# Side-chain recognition in a minibinder for a DUF1795 protein

The target was a DUF1795 domain-containing protein from Planctomycetota.

Target sequence: MNTRHCLALVTTASVFSFAACDQAPAPKPPAPHGAATPAPAPAPAPSASATAAAPAIDPSTWKTSSSADDANTLEVAGFRAPKPASWVWTKPSVQFRTLQYAVAGDGDSTQSADFIVSVFLAGDGGPLDANIERWRSQFRVGDKPPDVIRSTKTLGPLQIELIELAGEYLSMGAVAPRADYLQLAAIVQANGRNVFFRLVGPKATVEANREAFMTLVDGIIPAN

Starting minibinder sequence: MNRANLTKEEKEKEKVMALKRADILFKQLQELRAKGAQKDPVYQKIMQEILEIMDFLYDIGRS

Modelled complex:
Amino acid sequence: MNTRHCLALVTTASVFSFAACDQAPAPKPPAPHGAATPAPAPAPAPSASATAAAPAIDPSTWKTSSSADDANTLEVAGFRAPKPASWVWTKPSVQFRTLQYAVAGDGDSTQSADFIVSVFLAGDGGPLDANIERWRSQFRVGDKPPDVIRSTKTLGPLQIELIELAGEYLSMGAVAPRADYLQLAAIVQANGRNVFFRLVGPKATVEANREAFMTLVDGIIPAN
Amino acid sequence: MNRANLTKEEKEKEKVMALKRADILFKQLQELRAKGAQKDPVYQKIMQEILEIMDFLYDIGRS
């Protein structure tokens, strides 16, 4: 069986930097579709050029957690971080959703939030402000987009941008906006990669997991 | 792309169209990356469109 692939319907997307998916132009989508994986996001250009010292980033060597792995730890993009055992791995179904967990509400699965990790190589994933605005446009407060709560954190060599958005969530495929949503995000820029960590869903569920999200972010270390 | 009140068949058609569009955009992105143009505004615009498509596919797959 194909061990890595790109099964989620996954648009071909952050593919190059995602190295987990190979983008094919064939009539069939690249393999990240119904099975999660990271349709190999396109990898960066190979470093076969004259620049002998250029660091090689080889995402194929990175481990990405699955349901078979330790319930209190996640590993992704060469990072390891702590997570609650109660966050349940779900198979990624689209490109750039490299690792996902379902975060149950207070005993009610209809109040679930999603924890999502998206991995990009340096130079990919778009500018910070473009991503914040894309996320912001998915929310509203009355007739207006929400204010963005932002801060910057440095953890050793890691530079982390923290972003918070709250409001009605404007689902593109749903009949009506979802009330009282909250998104917590951390963008980690380190050593040739951009990694987005997001916890998004009903505000009560996300608030109940805010400390776990921050413990995860504060606990990010190299996987080796 | 916003799609309210789609039937199951319409959702499937939109997913197929989005996947085809994304495949085209990924190819363009890879070509620009091979030229080292990751900071080019065209590259960044394509990246954001791809990310919008990914968000759409996730949302429509859940609804």

All structures and binding effects described here were computed, and none was measured.

## 1. p.Gln48Ala and p.Asp55Gly

Both substitutions lay in the binder's second helix. Gln48 had rested on target Ala130, while Asp55 had formed salt bridges with target Arg97 and Arg134 and a hydrogen bond to Gln138. In predicted binding, the pair made the design far inferior to the parent sequence. No reliable complex emerged. Removing a carboxylate from between arginines was a plausible cause, as was placing flexible glycine in a helix, but neither substitution was tried alone.

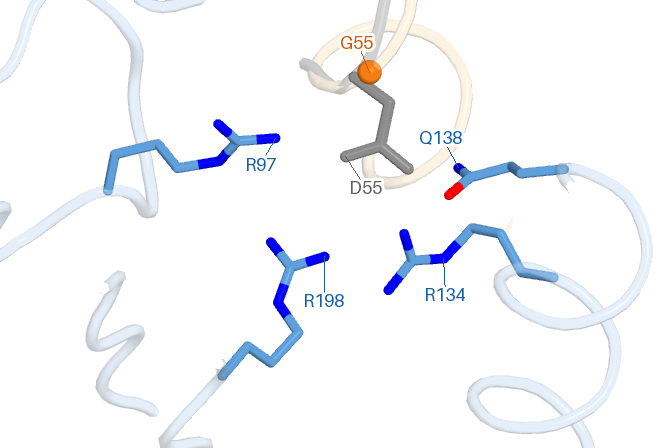
Binder p.Asp55Gly, with the old side chain in gray, the new residue in orange, and target Arg97, Arg134, Gln138 and Arg198 in blue. Throughout, dashed lines are the polar contacts of just the one model drawn; the discussion ignores those that don't recur across predictions.

## 2. p.Leu29Glu and p.Gln44Lys

Leu29, in the binder's first helix, had lacked a steady partner, whereas Gln44, in the second, had lain against target Pro127. When assessed by computation, the design underperformed the parent sequence. Its placement on the target was uncertain, so no contacts could show which new charge mattered.

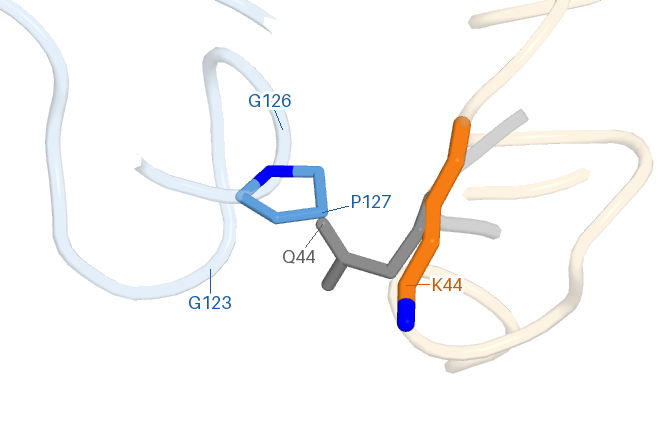
Binder p.Gln44Lys with target Gly123, Gly126 and Pro127.

## 3. p.Arg33Leu

Arg33, in the binder's first helix, had touched target Pro44 and formed a salt bridge with Asp124. In the p.Arg33Leu design, modelled recognition of the target was poorer. Leucine only grazed target Pro42 and Asp124, and the binder shifted, drawing its Met47 away from Asp124. New hydrogen bonds from binder Gln48 to target Asn131 and the Gly125 backbone apparently did not repay the lost charge pairing.

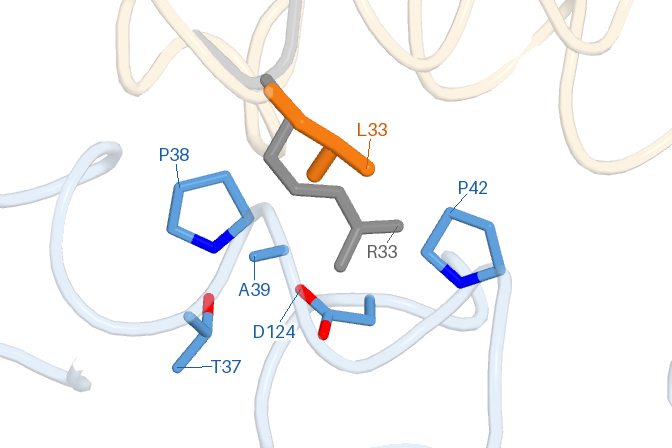
Binder p.Arg33Leu with target residues including Pro42 and Asp124.

## 4. p.Phe26Gln and p.Met47Val

Binder Phe26, in the first helix, had packed against target Gln95 and Phe96, and binder Met47, in the second, against target Asp124 and Gly125. Placed in the parent sequence, the substitutions seemed unfavorable to predicted binding. No dependable bound arrangement was found. An amide in place of a ring, or short, branched valine in place of methionine, could each have eroded nonpolar packing.

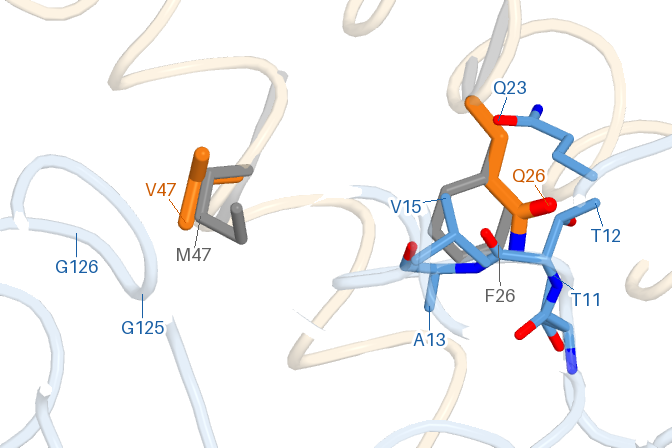
Binder p.Phe26Gln and p.Met47Val with target residues including Ala13, Val15, Gly125 and Gly126.

## 5. p.Leu19Arg and p.Phe26Leu

In the binder's first helix, Leu19 had contacted target Pro29, and Phe26 had met target Gln95 and Phe96. This design was predicted to bind better and became the parent sequence. Leu26 kept both partners, suggesting that a nonpolar side chain sufficed without a ring, while Arg19 merely brushed target Gln95. As the binder moved, its Asp59 gained a hydrogen bond to target Tyr169 and its Gln38 left target Gly123. The gain could not be assigned to either substitution alone.

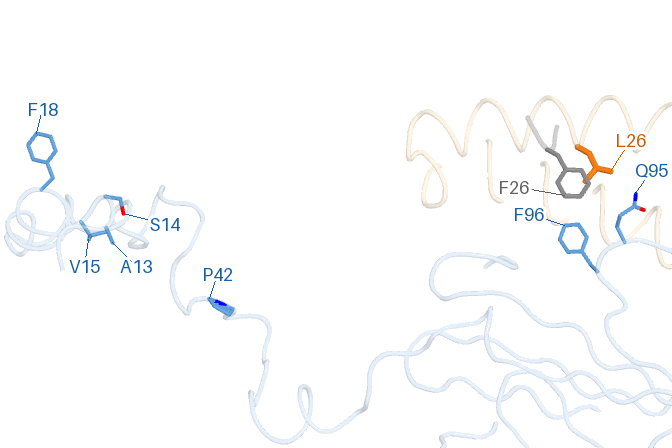
Binder p.Phe26Leu with target residues including Gln95 and Phe96.

## 6. p.Ile50Trp

Ile50, in the binder's second helix, had leaned on target Phe96. Tryptophan made for a worse binder in the prediction. It found no steady partner, and the binder shifted so that its Leu26 and Leu51 also lost target Phe96, although its Tyr58 reached target Ile116. The indole was probably too bulky for the nonpolar cluster around Phe96.

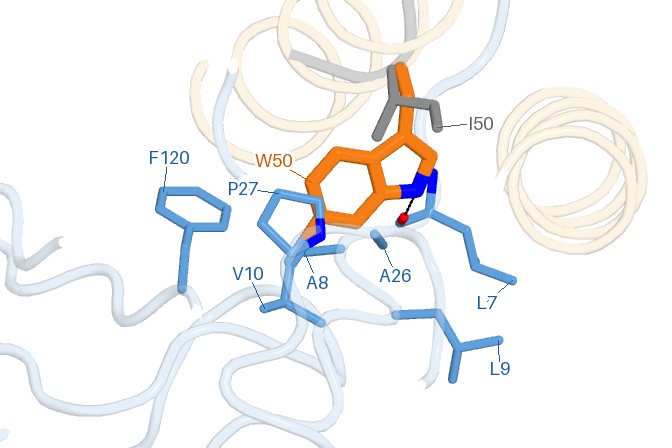
Binder p.Ile50Trp with target residues including Leu7, Val10, Pro27 and Phe120.

## 7. p.Tyr58Lys

Tyr58, late in the binder's second helix, had lain against target Arg97 and hydrogen-bonded to Asp114. In terms of computed binding, lysine made the design inferior to the parent sequence. It still touched Arg97, but brought a positive charge close to it and lost the bond to Asp114. These costs presumably outweighed a new contact between binder Arg62 and target Arg178.

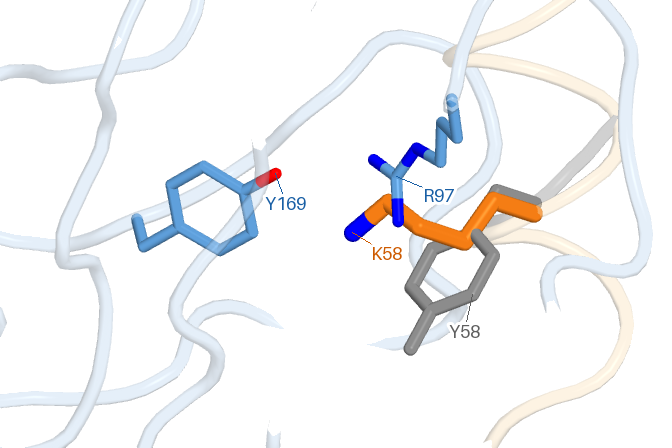
Binder p.Tyr58Lys with target Arg97 and Tyr169.

## 8. p.Lys13Ala and p.Gln48Lys

Lys13, in the binder's first helix, had made no lasting contact. Binder Gln48 had by now added hydrogen bonds with target Asn131, Arg134 and the Gly125 backbone to its packing on Ala130. In the computed assessment, the design performed much like the parent sequence, which was retained. Ala13 stayed clear of the target and Lys48 only skimmed Arg134, suggesting that the glutamine's hydrogen bonds had brought little net benefit.

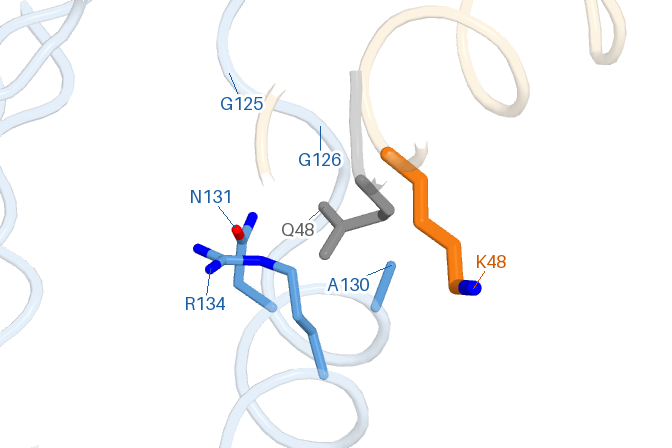
Binder p.Gln48Lys with target Gly125, Gly126, Ala130, Asn131 and Arg134.

## 9. p.Arg3Tyr and p.Asp59Glu

Arg3, in the binder's N-terminal loop, had lightly touched target Ala174 and Val175. Asp59, in its second helix, had hydrogen-bonded to target Tyr169. Predicted recognition was better, and both substitutions were carried forward. Tyr3 settled on target Met172 and Gly173, while Glu59 lay along target Gly173 and Ala174 and formed a salt bridge with Arg178. Binder Gln38 and Tyr58 also regained target Gly123 and Val94, respectively. Fuller engagement of the target loop around Gly173 was the likely reason, though the two contributions were not separated here.

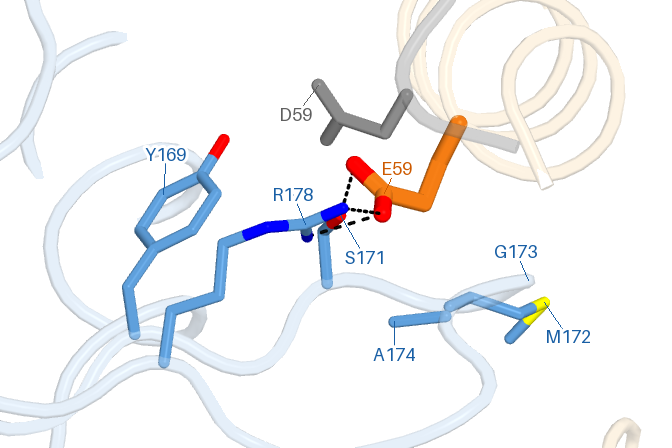
Binder p.Asp59Glu with target residues including Tyr169, Gly173, Ala174 and Arg178.

## 10. p.Glu59Asp

This substitution kept binder Tyr3 but shortened Glu59, which had reached target Gly173, Ala174 and Arg178. The reversal appeared unfavorable to modelled binding. Aspartate hydrogen-bonded to target Tyr169 and Ser171 but made no salt bridge, and Tyr3 slipped off Gly173. Because the charge was unchanged, glutamate's advantage probably lay in the extra methylene that carried its carboxylate to Arg178.

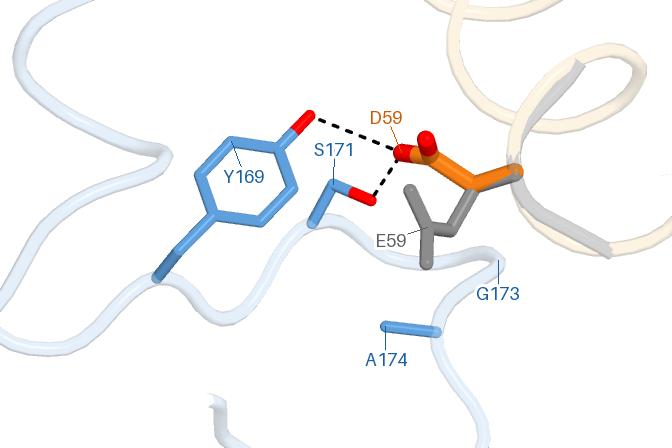
Binder p.Glu59Asp with target Tyr169, Ser171, Gly173 and Ala174.

## 11. p.Leu51Met

Leu51, midway along the binder's second helix, had nestled among target Phe96, Phe120 and Arg134. The methionine design was expected to bind worse. All these partners remained, although the binder shifted and its Gln38 lost target Gly123. The contacts offered little explanation; branched leucine may have fitted more closely than flexible methionine.

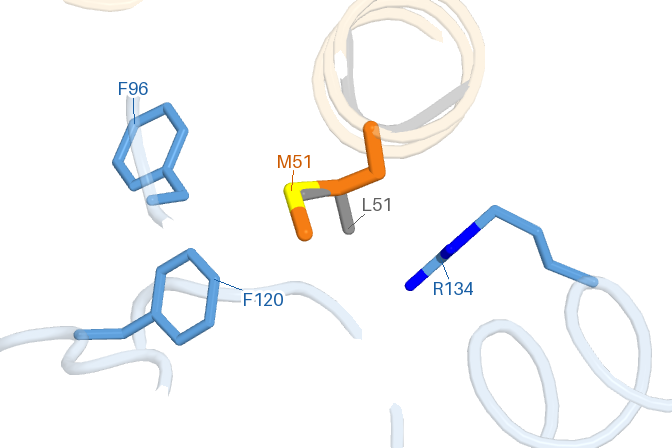
Binder p.Leu51Met with target Phe96, Phe120 and Arg134.

## 12. p.Leu51Ala

The same binder leucine, in contact with target Phe96, Phe120 and Arg134, was replaced by alanine. This made for a far worse binder by prediction, and the complex could not be modelled with confidence. A methyl group presumably left the space beside the aromatic rings unfilled. Together with the methionine result, this suggested that both volume and shape mattered.

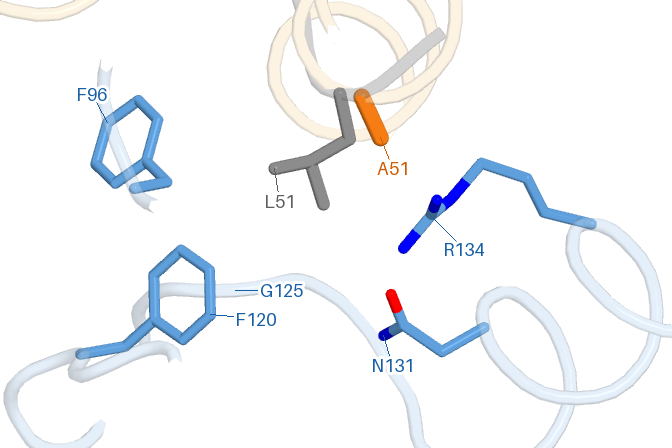
Binder p.Leu51Ala with target Phe96, Phe120, Gly125, Asn131 and Arg134.

## 13. p.Leu26His and p.Gln30Leu

In the binder's first helix, Leu26 had rested on target Phe96, while Gln30 had held no steady contact. For predicted binding, the pair left the design inferior to the parent sequence. His26 lost Phe96 and scarcely reached target Gln95, and Leu30 found no partner. As in design 4, a more polar residue at position 26 was a plausible cause, though in both cases a second substitution clouded the reading.

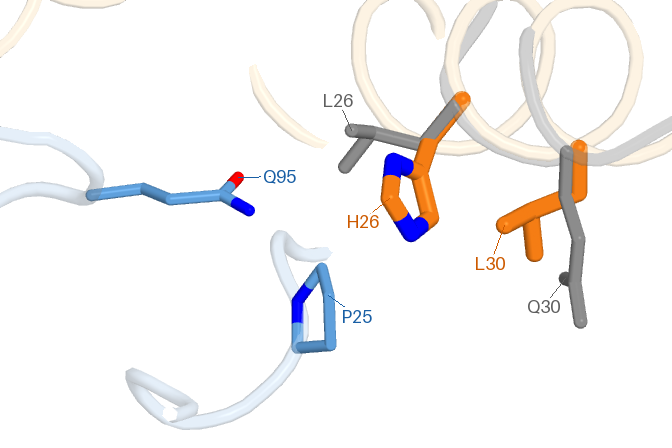
Binder p.Leu26His and p.Gln30Leu with target Pro25 and Gln95.

## 14. p.Tyr3Ile and p.Asp55His

Binder Tyr3 had covered target Met172 and Gly173, and binder Asp55 had engaged target Arg97, Arg134 and Gln138. On assessment, the design was predicted to underperform the parent sequence by a wide margin. It had no well-defined position on the target. Histidine could not supply the negative charge suited to the arginines, and the parallel with design 1 implicated Asp55, although the loss of Tyr3 may have contributed.

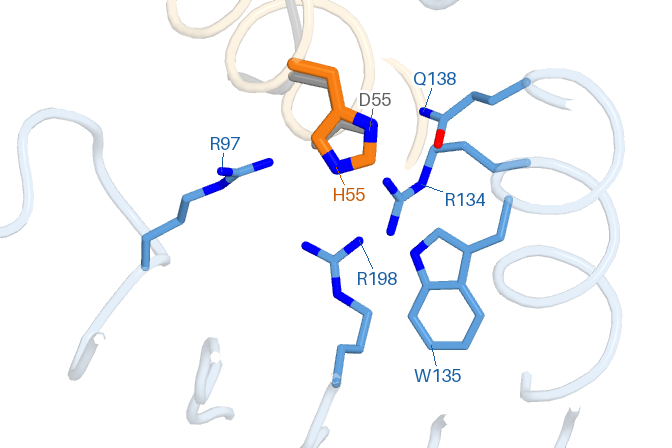
Binder p.Asp55His with target Arg97, Arg134, Trp135, Gln138 and Arg198.

## 15. p.Arg19His and p.Ile60Ser

Arg19, in the binder's first helix, no longer had a steady partner, and Ile60, in the second, had just brushed target Gly173. Computed recognition remained essentially intact, and the parent sequence was kept. His19 was likewise unengaged, while Ser60 sat against Gly173. Both positions appeared peripheral and tolerant of these changes.

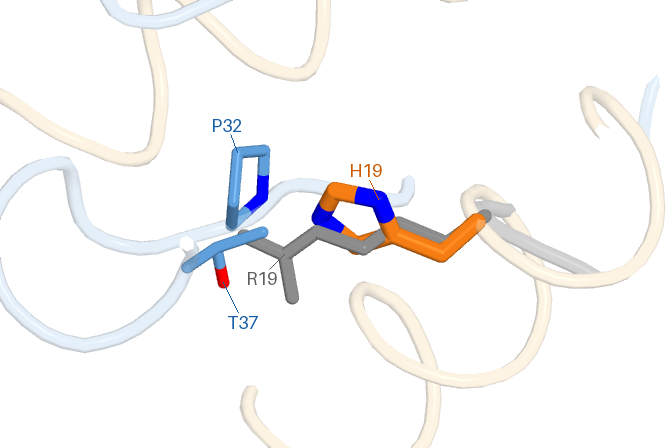
Binder p.Arg19His with target Pro32 and Thr37.

## 16. p.Met47Trp

Met47, in the binder's second helix, had contacted target Phe120, Asp124 and Gly125. Tryptophan seemed favorable to predicted binding, and this design became the parent sequence. The indole kept those partners, added target Phe96 and Gly126, and hydrogen-bonded to Asp124. Binder Leu51 gained target Gly125, while binder Gln38 lost target Gly123 and binder Gln48 its bond to target Arg134. A broad ring bearing a hydrogen-bond donor probably suited a site that combined aromatic residues, glycines and a carboxylate.

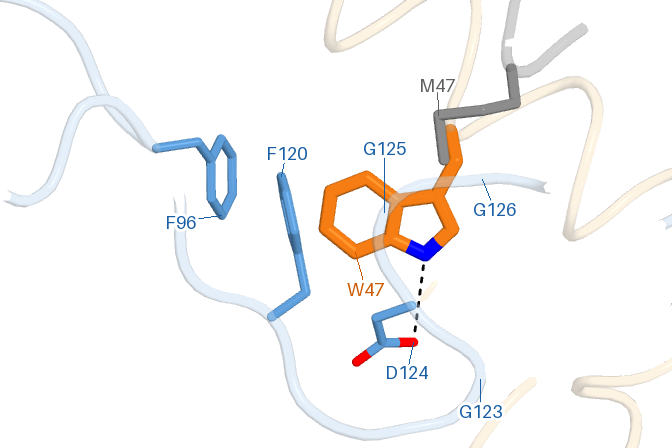
Binder p.Met47Trp with target Phe96, Phe120, Gly123, Asp124, Gly125 and Gly126.

## 17. p.Trp47Phe and p.Met54Ala

Binder Trp47 had spanned target Phe96, Phe120 and Asp124 through Gly126. Met54, two turns along the same helix, had packed against target Val94 and Gln95. The design was predicted to bind worse. Phe47 kept most of the packing but lost Gly126 and the hydrogen bond to Asp124, while Ala54 hardly reached Val94 and Gln95. Either loss could have accounted for the result.

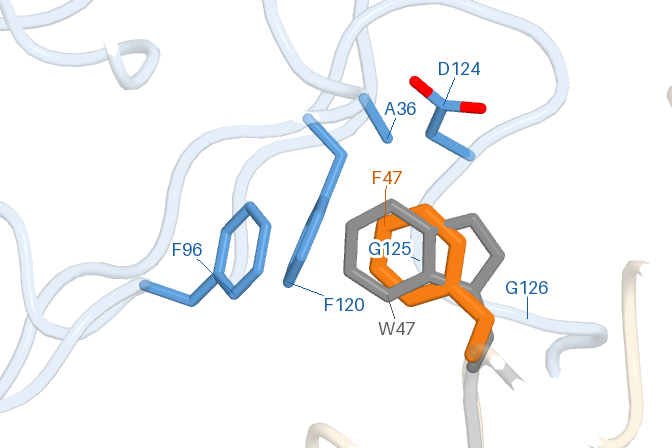
Binder p.Trp47Phe with target residues including Phe96, Phe120, Asp124, Gly125 and Gly126.

## What the target asked of a binder

Design 16 was the best overall, carrying p.Arg3Tyr, p.Leu19Arg, p.Phe26Leu, p.Met47Trp and p.Asp59Glu. It was predicted to bind far better than the starting sequence, through a confidently modelled interface.

Final sequence: MNYANLTKEEKEKEKVMARKRADILLKQLQELRAKGAQKDPVYQKIWQEILEIMDFLYEIGRS

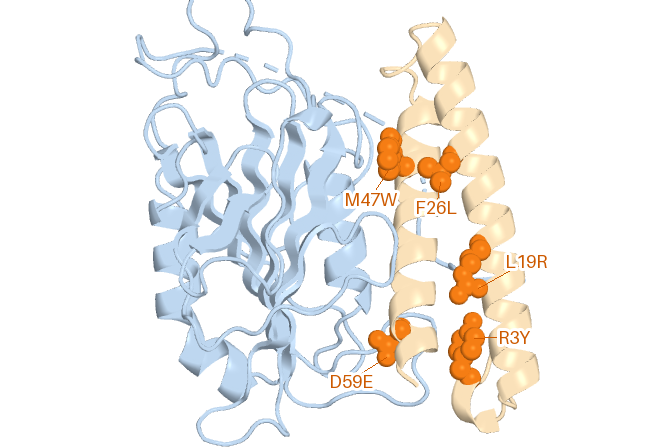
The final complex, with the target in pale blue, the binder in pale orange and side chains that differ from the start as orange spheres.

The predictions favored an interface carried mainly by the binder's second helix. Binder Trp47, Ile50 and Leu51, joined by Leu26 from the first helix, covered the nonpolar patch of target Phe96 and Phe120. Position 47 did best with a large aromatic hydrogen-bond donor, whereas positions 50 and 51 preferred medium-sized, branched aliphatic side chains.

Around this core, the predictions favored complementary polar groups: binder Arg33 opposite target Asp124, binder Asp55 between target Arg97 and Arg134, and a glutamate at binder position 59 long enough to reach target Arg178. Binder Tyr58 offered an uncharged ring to target Arg97 and a hydrogen bond to Asp114. Binder Tyr3 and Met54 added packing on target loops, although they, like Asp55 and Leu26, were never changed alone.

The predictions argued against removing these salt bridges, placing a positive charge at binder position 58, crowding position 50, or shrinking or reshaping Leu51. With less certainty, they also disfavored a polar side chain at position 26.